Student: The target is a Knr4/Smi1-like domain-containing protein from Nocardia, with the sequence MSFVADLVADLRRKGLTGPAQVKGCTAEEINALMEAQGVTSLPESYREFLECMGKDPYWLSQMGEWDYDWLLESKSLAREVVVEDYAGDFDGLEDIFVFQTHQGYMFYFFRGENLKDPDPRFYIFDGSRPIRLSDSTFNRWLSGLARYLPTELEMRNRNR

The starting minibinder is RRRRRIKFDEDEFYDYARDAFDVVKPRVPNLSPSDKIELVLAFMERVRNILELFKLSDEYKEKFEKIIEEARELLNQ

Computed backbone of the complex, before any changes:
């Protein structure tokens, strides 16, 4: 069983998937996403994320857009951020895969060798130079989100 | 469809982190040692992710680091 599948099974056992339930992508949906973003490979860890929860990962992140339907357009939005908002040049970034955006001011992505790495660190574009690289791999970062989820849900209940 | 126009506001992220700590801190005295470690480490990792992933001013980086240190001290109780 994969790391992400084990993570999701643990969340379900703990009752942390809510009434909306996490929902994964089909192979056809993953292929459509790769085509929409113009890549031919994805990190093993990220593909497992898509398979297990990519259609509805909502419960793990409240501050970013990273679900399948959004990601079909996310590279176009990233281009707008770089070019229009930061007056930058997207030529070195045409081969990236954007996996999360944050309301049009920053985004996370994989590029080049990362796309073939089983569990890469990822890049963060926020207008800073040089473009930053995460400290954590995708799986480690995802695991941290899962461990924090009980606290996030409690905050939501108190701030209703 | 439409571009976002909401500006990044580090003060809102700080309020979020401080509110989260207010949820975590009062629970710690009533937890087993292992549950305390799990809760506090998960919180600290969340705050470190904010520090890592968002472009914060030096002033706010220091504020977030102080939250992490306050949380770390809960593990020593």

Tutor: All structures and binding changes here are computed predictions, not observations.

Student: The first trial is R27V, in the binder's first helix. Does predicted binding survive intact?

Tutor: The starting design has no reliable pose, so R27 has no known partners. No, predicted binding weakens. The variant cannot be placed confidently either, leaving no contacts to explain why. The start remains the current lead.

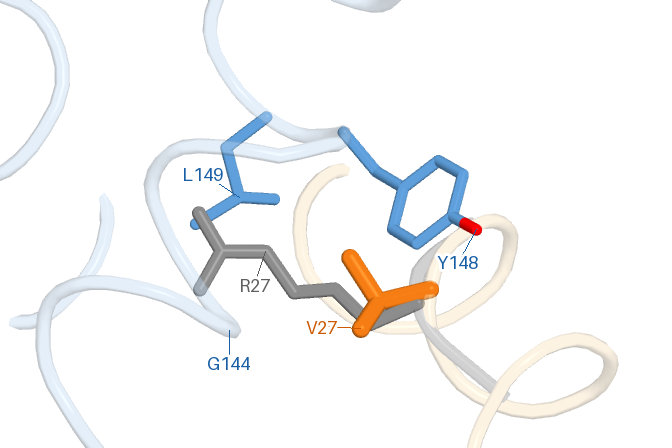
R27V near target G144, Y148 and L149, with the designs superimposed; in close-ups, old side chains are gray, new ones orange and target residues blue. Only one of the repeated predictions is pictured each time, with dashes for its possible hydrogen bonds; some don't hold up in repeat predictions, and the text doesn't count them.

Student: What does V23K+K55Q, in the first helix and a loop, do to predicted affinity?

Tutor: Neither original residue has dependable contacts. The pair reduces predicted affinity and is dropped. The pose remains uncertain, and neither mutation can be singled out.

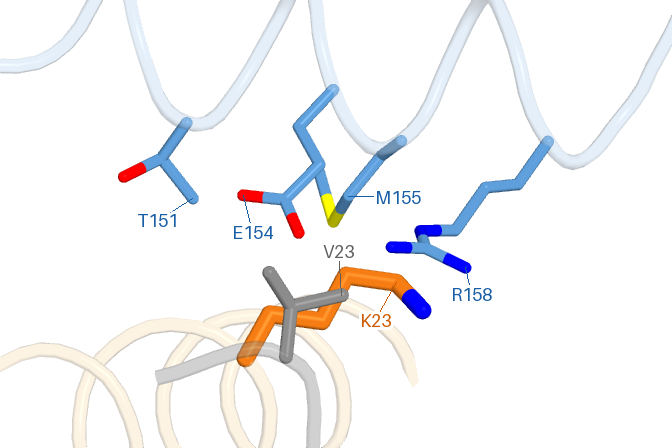
V23K with target T151, E154, M155 and R158.

Student: Is predicted binding stronger or weaker with I6K+K7G?

Tutor: Both positions lie in the binder's N-terminal loop, with no established partners. Predicted binding is much stronger, and this becomes the current lead. A credible pose emerges, yet neither K6 nor G7 touches the target consistently. Losing a hydrophobic side chain or gaining flexibility might help the loop settle, but the contacts cannot tell us.

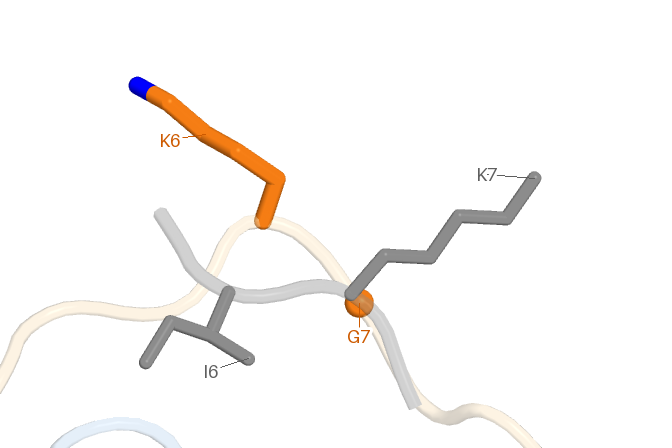
I6K+K7G with the designs superimposed and no target residue near enough to draw.

Student: True or false: F8L+V24A weakens predicted binding.

Tutor: Binder F8, in that loop, grazes target Y105, while V24 in the first helix brushes target T151. True, predicted binding is far weaker, so we keep the current lead. The pose becomes unreliable. Both side chains shrink, perhaps removing support from the interface or the binder's own fold.

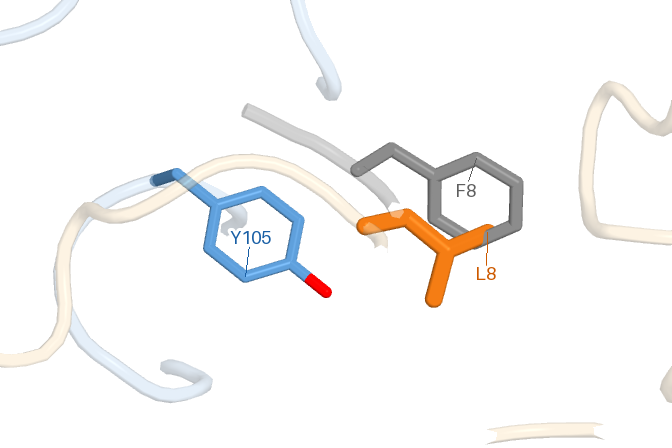
F8L beside target Y105, with the designs superimposed.

Student: Is P26D+F43Y likely to gain or lose affinity?

Tutor: Binder P26, in the first helix, has no lasting target contact, and F43, in the second, only skims target Y148. It is predicted to gain a great deal, and both mutations carry forward. D26 lies against target R158 and forms a salt bridge, Y43 still just skims Y148, and binder R46 gains packing against target L145. The charge pair is an appealing explanation, as is removing a proline from a helix, but Y43 may contribute too.

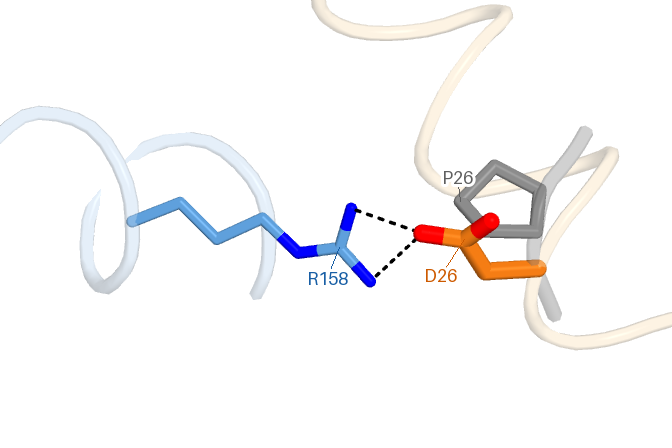
P26D with target R158.

Student: Would you estimate that R46F+K55P improves, impairs or maintains binding?

Tutor: Binder R46, in the second helix, rests on target L145 and Y148, and loop residue K55 rests on target D126. The pair likely impairs binding severely and is discarded. F46 keeps Y148 but loses L145, while P55 meets target R129. Binder K6 picks up target Q103, but R4 loses its salt bridges to target E80 and D85, and L53 leaves target F122. Arginine's long, flexible chain may span a surface that a rigid ring cannot, though this trial alone cannot separate the mutations.

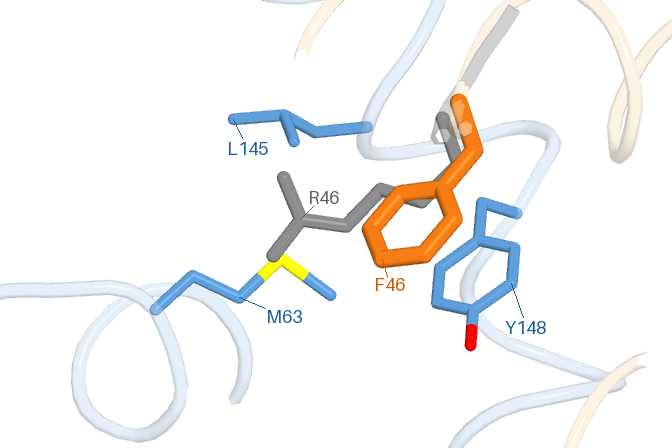
R46F with target M63, L145 and Y148.

Student: Does modelled binding come through V23P intact?

Tutor: Binder V23 now nestles among target T151, E154, M155 and R158. No, modelled binding weakens sharply, and the current lead stands. P23 retains only M155, and binder R46 loses target L145. Valine seems to fit this patch of target helix well, whereas proline covers less and may distort the binder's helix.

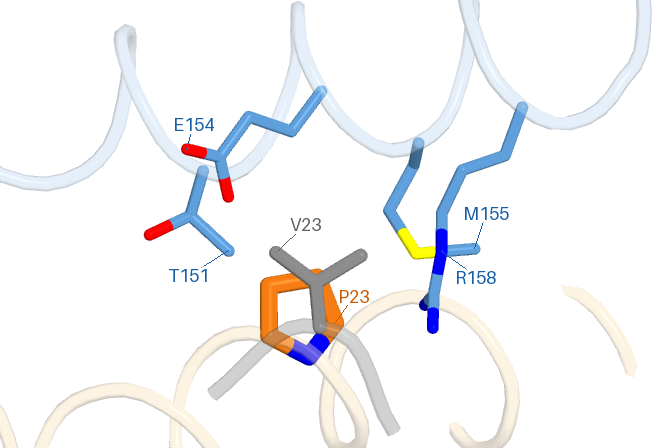
V23P among target T151, E154, M155 and R158.

Student: How does A20L+V23A affect expected affinity?

Tutor: Binder A20, one helical turn from V23 and its four partners, lightly touches target Y148, T151 and M155. Expected affinity falls steeply, so neither mutation stays. No trustworthy pose remains. Leucine may crowd a tight spot while alanine leaves a gap, and either could be responsible.

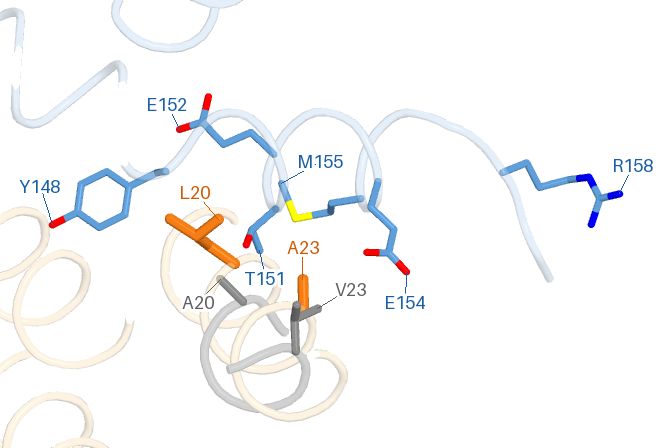
A20L+V23A with target Y148, T151, E152, E154, M155 and R158.

Student: Pick the word for R46Y+L53F in the predictions: stronger or weaker?

Tutor: Binder R46 lies across target L145 and Y148. L53, at the end of the second helix, sits against target Y108, F122 and I124, and its backbone hydrogen-bonds to target R132. Predicted binding is weaker by a wide margin, and the pair is rejected. The binder has no dependable placement. A hydrophobic site still has a shape, and phenylalanine may not fit where leucine does, although the ring at 46 is also suspect.

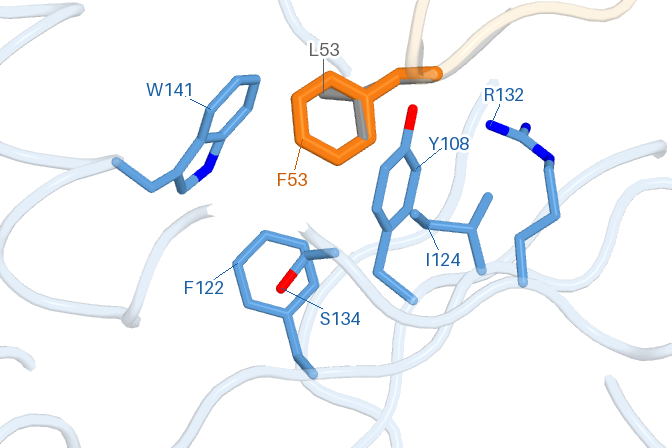
L53F with target Y108, F122, I124, R132, S134 and W141.

Student: True or false: K55P alone makes a weaker binder in the predictions.

Tutor: Binder K55 leans on target D126, just beyond the second helix. False, predicted binding is stronger, and K55P joins the current lead. P55 only brushes target M106 and D126, and binder R5 gains a salt bridge to target D85 as R4 loses its two. Proline may steady the loop beside L53 and F54. This also points to R46F as the harmful part of R46F+K55P.

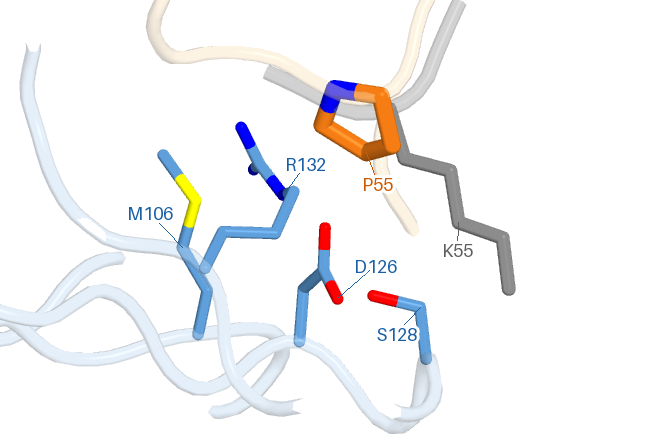
K55P with target M106, D126, S128 and R132.

Student: Should we expect A20D to gain or lose affinity?

Tutor: Binder A20 now packs against target M155. Expect a large loss, leaving the current lead unchanged. D20 keeps M155 and forms a salt bridge to target R156, but binder Y16 loses both its hydrogen bond and its packing with target Y148. Binder R27 also comes close to the like-charged target R158. Other contacts appear near binder E52 and L53, evidently without compensating. Position 20 probably needs to stay small and uncharged.

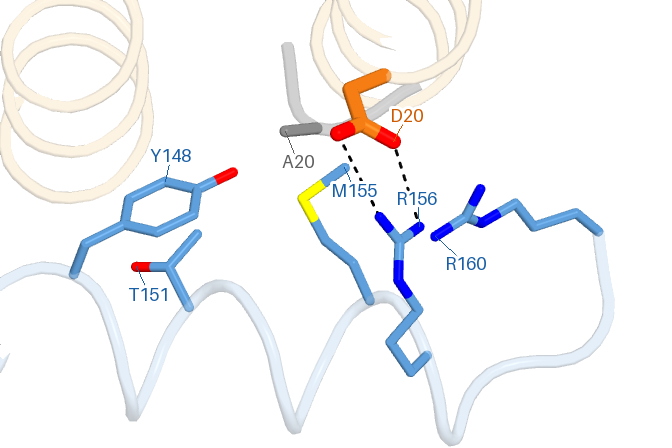
A20D with target Y148, T151, M155, R156 and R160.

Student: What is your estimate for R5Q: improved, impaired or maintained binding?

Tutor: Binder R5, in the N-terminal loop, forms salt bridges with target E80 and D85 and packs against the latter. Binding is likely maintained, and the current lead keeps R5. Q5 merely grazes target Q103, but binder R4 takes over the bridge to D85, and P55 settles on target D126. Neighboring arginines appear able to cover for each other.

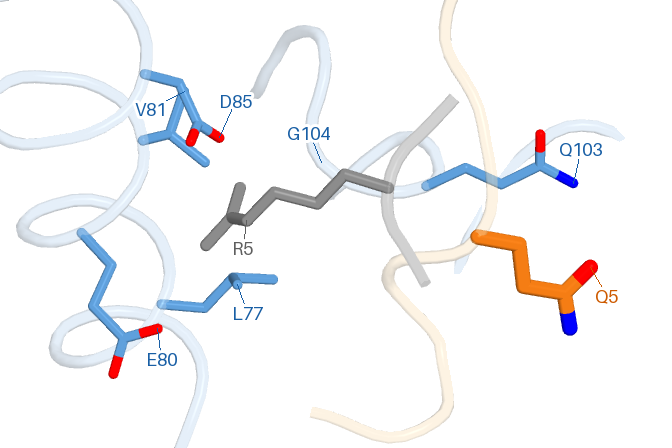
R5Q with target E80, V81, D85 and Q103.

Student: Does predicted binding survive E52P?

Tutor: Binder E52, late in the second helix, packs against target S134 and D135, despite sharing the latter's charge. It hydrogen-bonds to the D135 backbone, and its own backbone bonds to target R132. No, predicted binding weakens greatly, so E52 stays. P52 keeps only the packing on D135. Binder L53 gains target W141, but F8 loses target Y105 and Y16 loses target Y148. Removing these local hydrogen bonds may unsettle the whole interface.

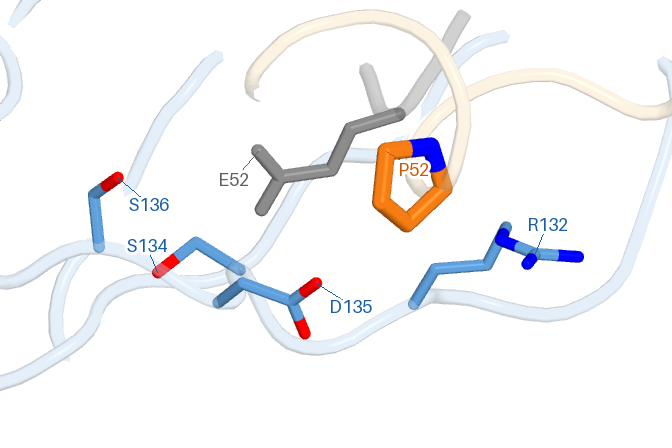
E52P with target R132, S134, D135 and S136.

Student: What happens to computed affinity with D22Q?

Tutor: Binder D22, in the first helix, makes only glancing contact with target R158. Computed affinity rises, and D22Q enters the current lead. Q22 has no persistent target contact. Binder P55 gains packing on target Y105, while R5 loses its bridge to target D85. Glutamine generally favors helices more than aspartate does, so the benefit may lie within the binder; the contacts offer no clear explanation.

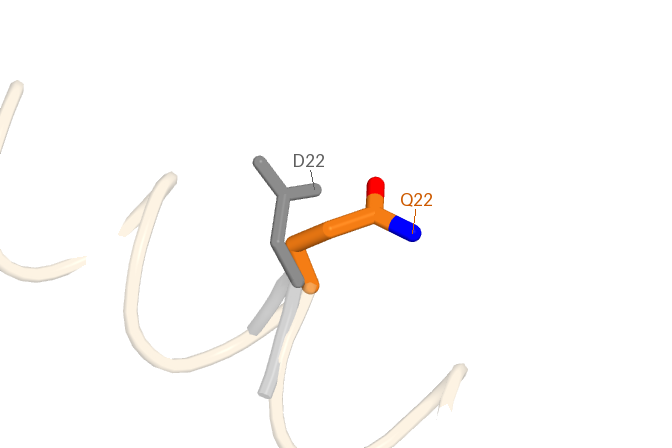
D22Q, with no target residue near enough to draw.

Student: Is V23D+F54D expected to bind more strongly or more weakly?

Tutor: Binder V23 fills its patch of target T151, E154, M155 and R158, while loop residue F54 packs against target M63, H102, Y105 and M106. Much more weakly, by the prediction, and we retain the current lead. The pose shifts. D23 hydrogen-bonds to target T151 but sits near the negative E154, and D54 hydrogen-bonds to target Y105 and, through its backbone, R129. Binder D26 loses its salt bridge, Y16 leaves target M63, and L53 leaves target F122. The new polar bonds probably cannot repay the lost hydrophobic packing.

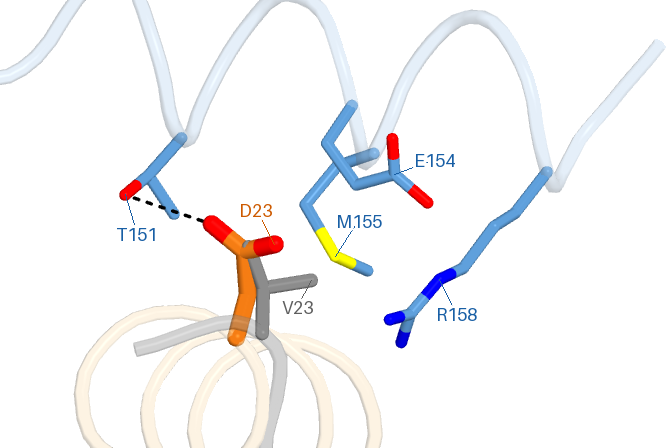
V23D with target T151, E154, M155 and R158.

Student: True or false: R46F+E52S lowers predicted affinity.

Tutor: Binder R46 spans target L145 and Y148, and E52 engages target R132, S134 and D135. True, predicted affinity drops heavily, and the pair is set aside. F46 again holds only Y148, and S52 keeps just the backbone bond to R132. Binder F13 and Y16 both leave target M63. Serine removes the like-charge pairing but may be too short to replace glutamate's contacts. With R46F already suspect, its share is uncertain.

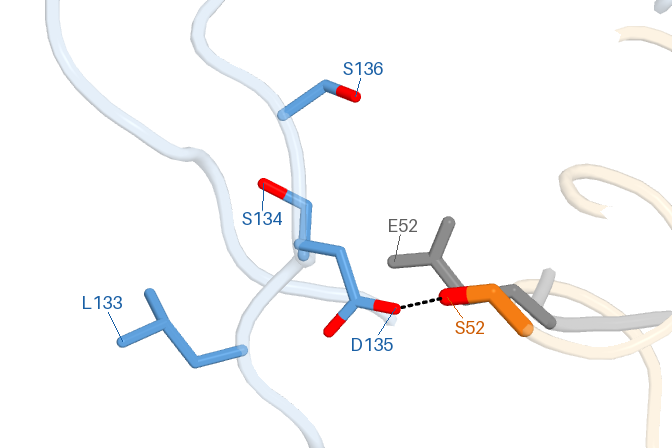
E52S with target L133, S134, D135 and S136.

Student: Is a gain or a loss of affinity more likely for R27F+L53P?

Tutor: Binder R27 brushes target P150 and T151, while L53 occupies the site made by target Y108, F122 and I124. A large loss is predicted, so the current lead holds. The variant has no reliable pose. Proline could spoil both leucine's packing and the backbone geometry beside target R132, but R27F may also matter, since R27V fared poorly too.

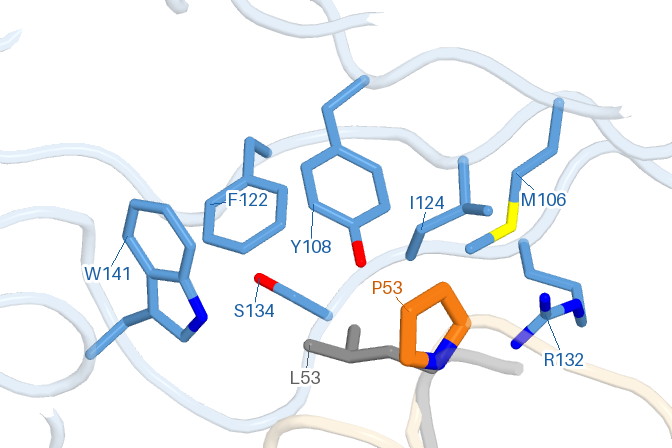
L53P near target Y108, F122, I124 and R132, with the designs superimposed.

Student: Does E45D likely improve, impair or maintain binding?

Tutor: Binder E45, in the second helix, forms a salt bridge with target R140. The mutation likely impairs binding greatly and is not kept. D45 pairs with target R147 instead. Although binder R5 regains target D85 and L53 meets target W141, F13 and Y16 lose target M63, and A20 loses target M155. The charge is unchanged, so reach probably matters: the shorter side chain finds another partner, perhaps pulling the binder out of position.

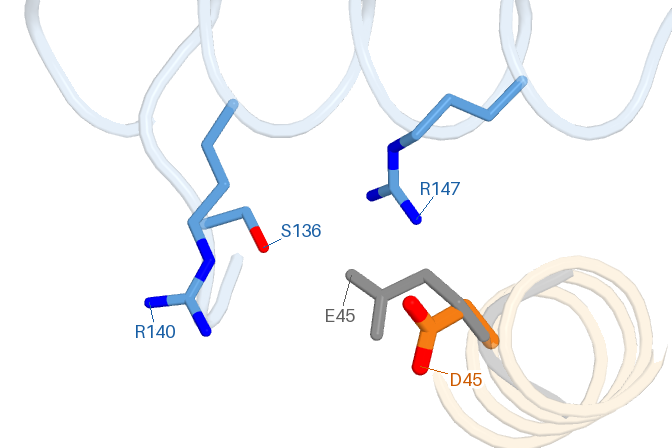
E45D with target S136, R140 and R147.

Student: Which design is best overall?

Tutor: The one carrying I6K+K7G+D22Q+P26D+F43Y+K55P. It has a confidently modelled interface and is predicted to bind far better than the start. Its sequence is RRRRRKGFDEDEFYDYARDAFQVVKDRVPNLSPSDKIELVLAYMERVRNILELFPLSDEYKEKFEKIIEEARELLNQ

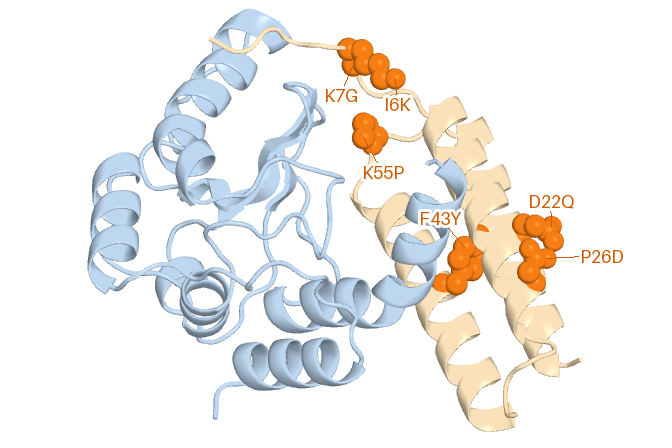
The final complex, with the target pale blue, the binder pale orange and side chains that differ from the start as orange spheres.

Student: What does this target want from a binder?

Tutor: The predictions favor well-fitted hydrophobic packing in two regions. From the binder's first helix, a compact V23 and a small A20 meet the target helix around M155, while aromatic Y16 packs against target M63, Y148 and M155 and hydrogen-bonds to Y148 and E152. At the end of the second helix, binder L53 fits target Y108, F122 and I124, and aromatic F54 covers target M63, H102, Y105 and M106, with proline favored at 55. Binder F8 and F13 add packing on target Y105 and M63.

Around these, the predictions favor charged side chains with the right reach: binder D26 for target R158, E45 for target R140, E52 for hydrogen bonds around target R132 and D135, and R46 lying across target L145 and Y148. The N-terminal salt bridges look more interchangeable.

They disfavor proline at binder positions 23 and 52, charge at 20, a shorter acid at 45 and aromatic rings at 46. Replacing L53 or F54 also looks risky, though those mutations appear only in pairs. A new salt bridge or hydrogen bond seems a poor trade when it costs existing packing.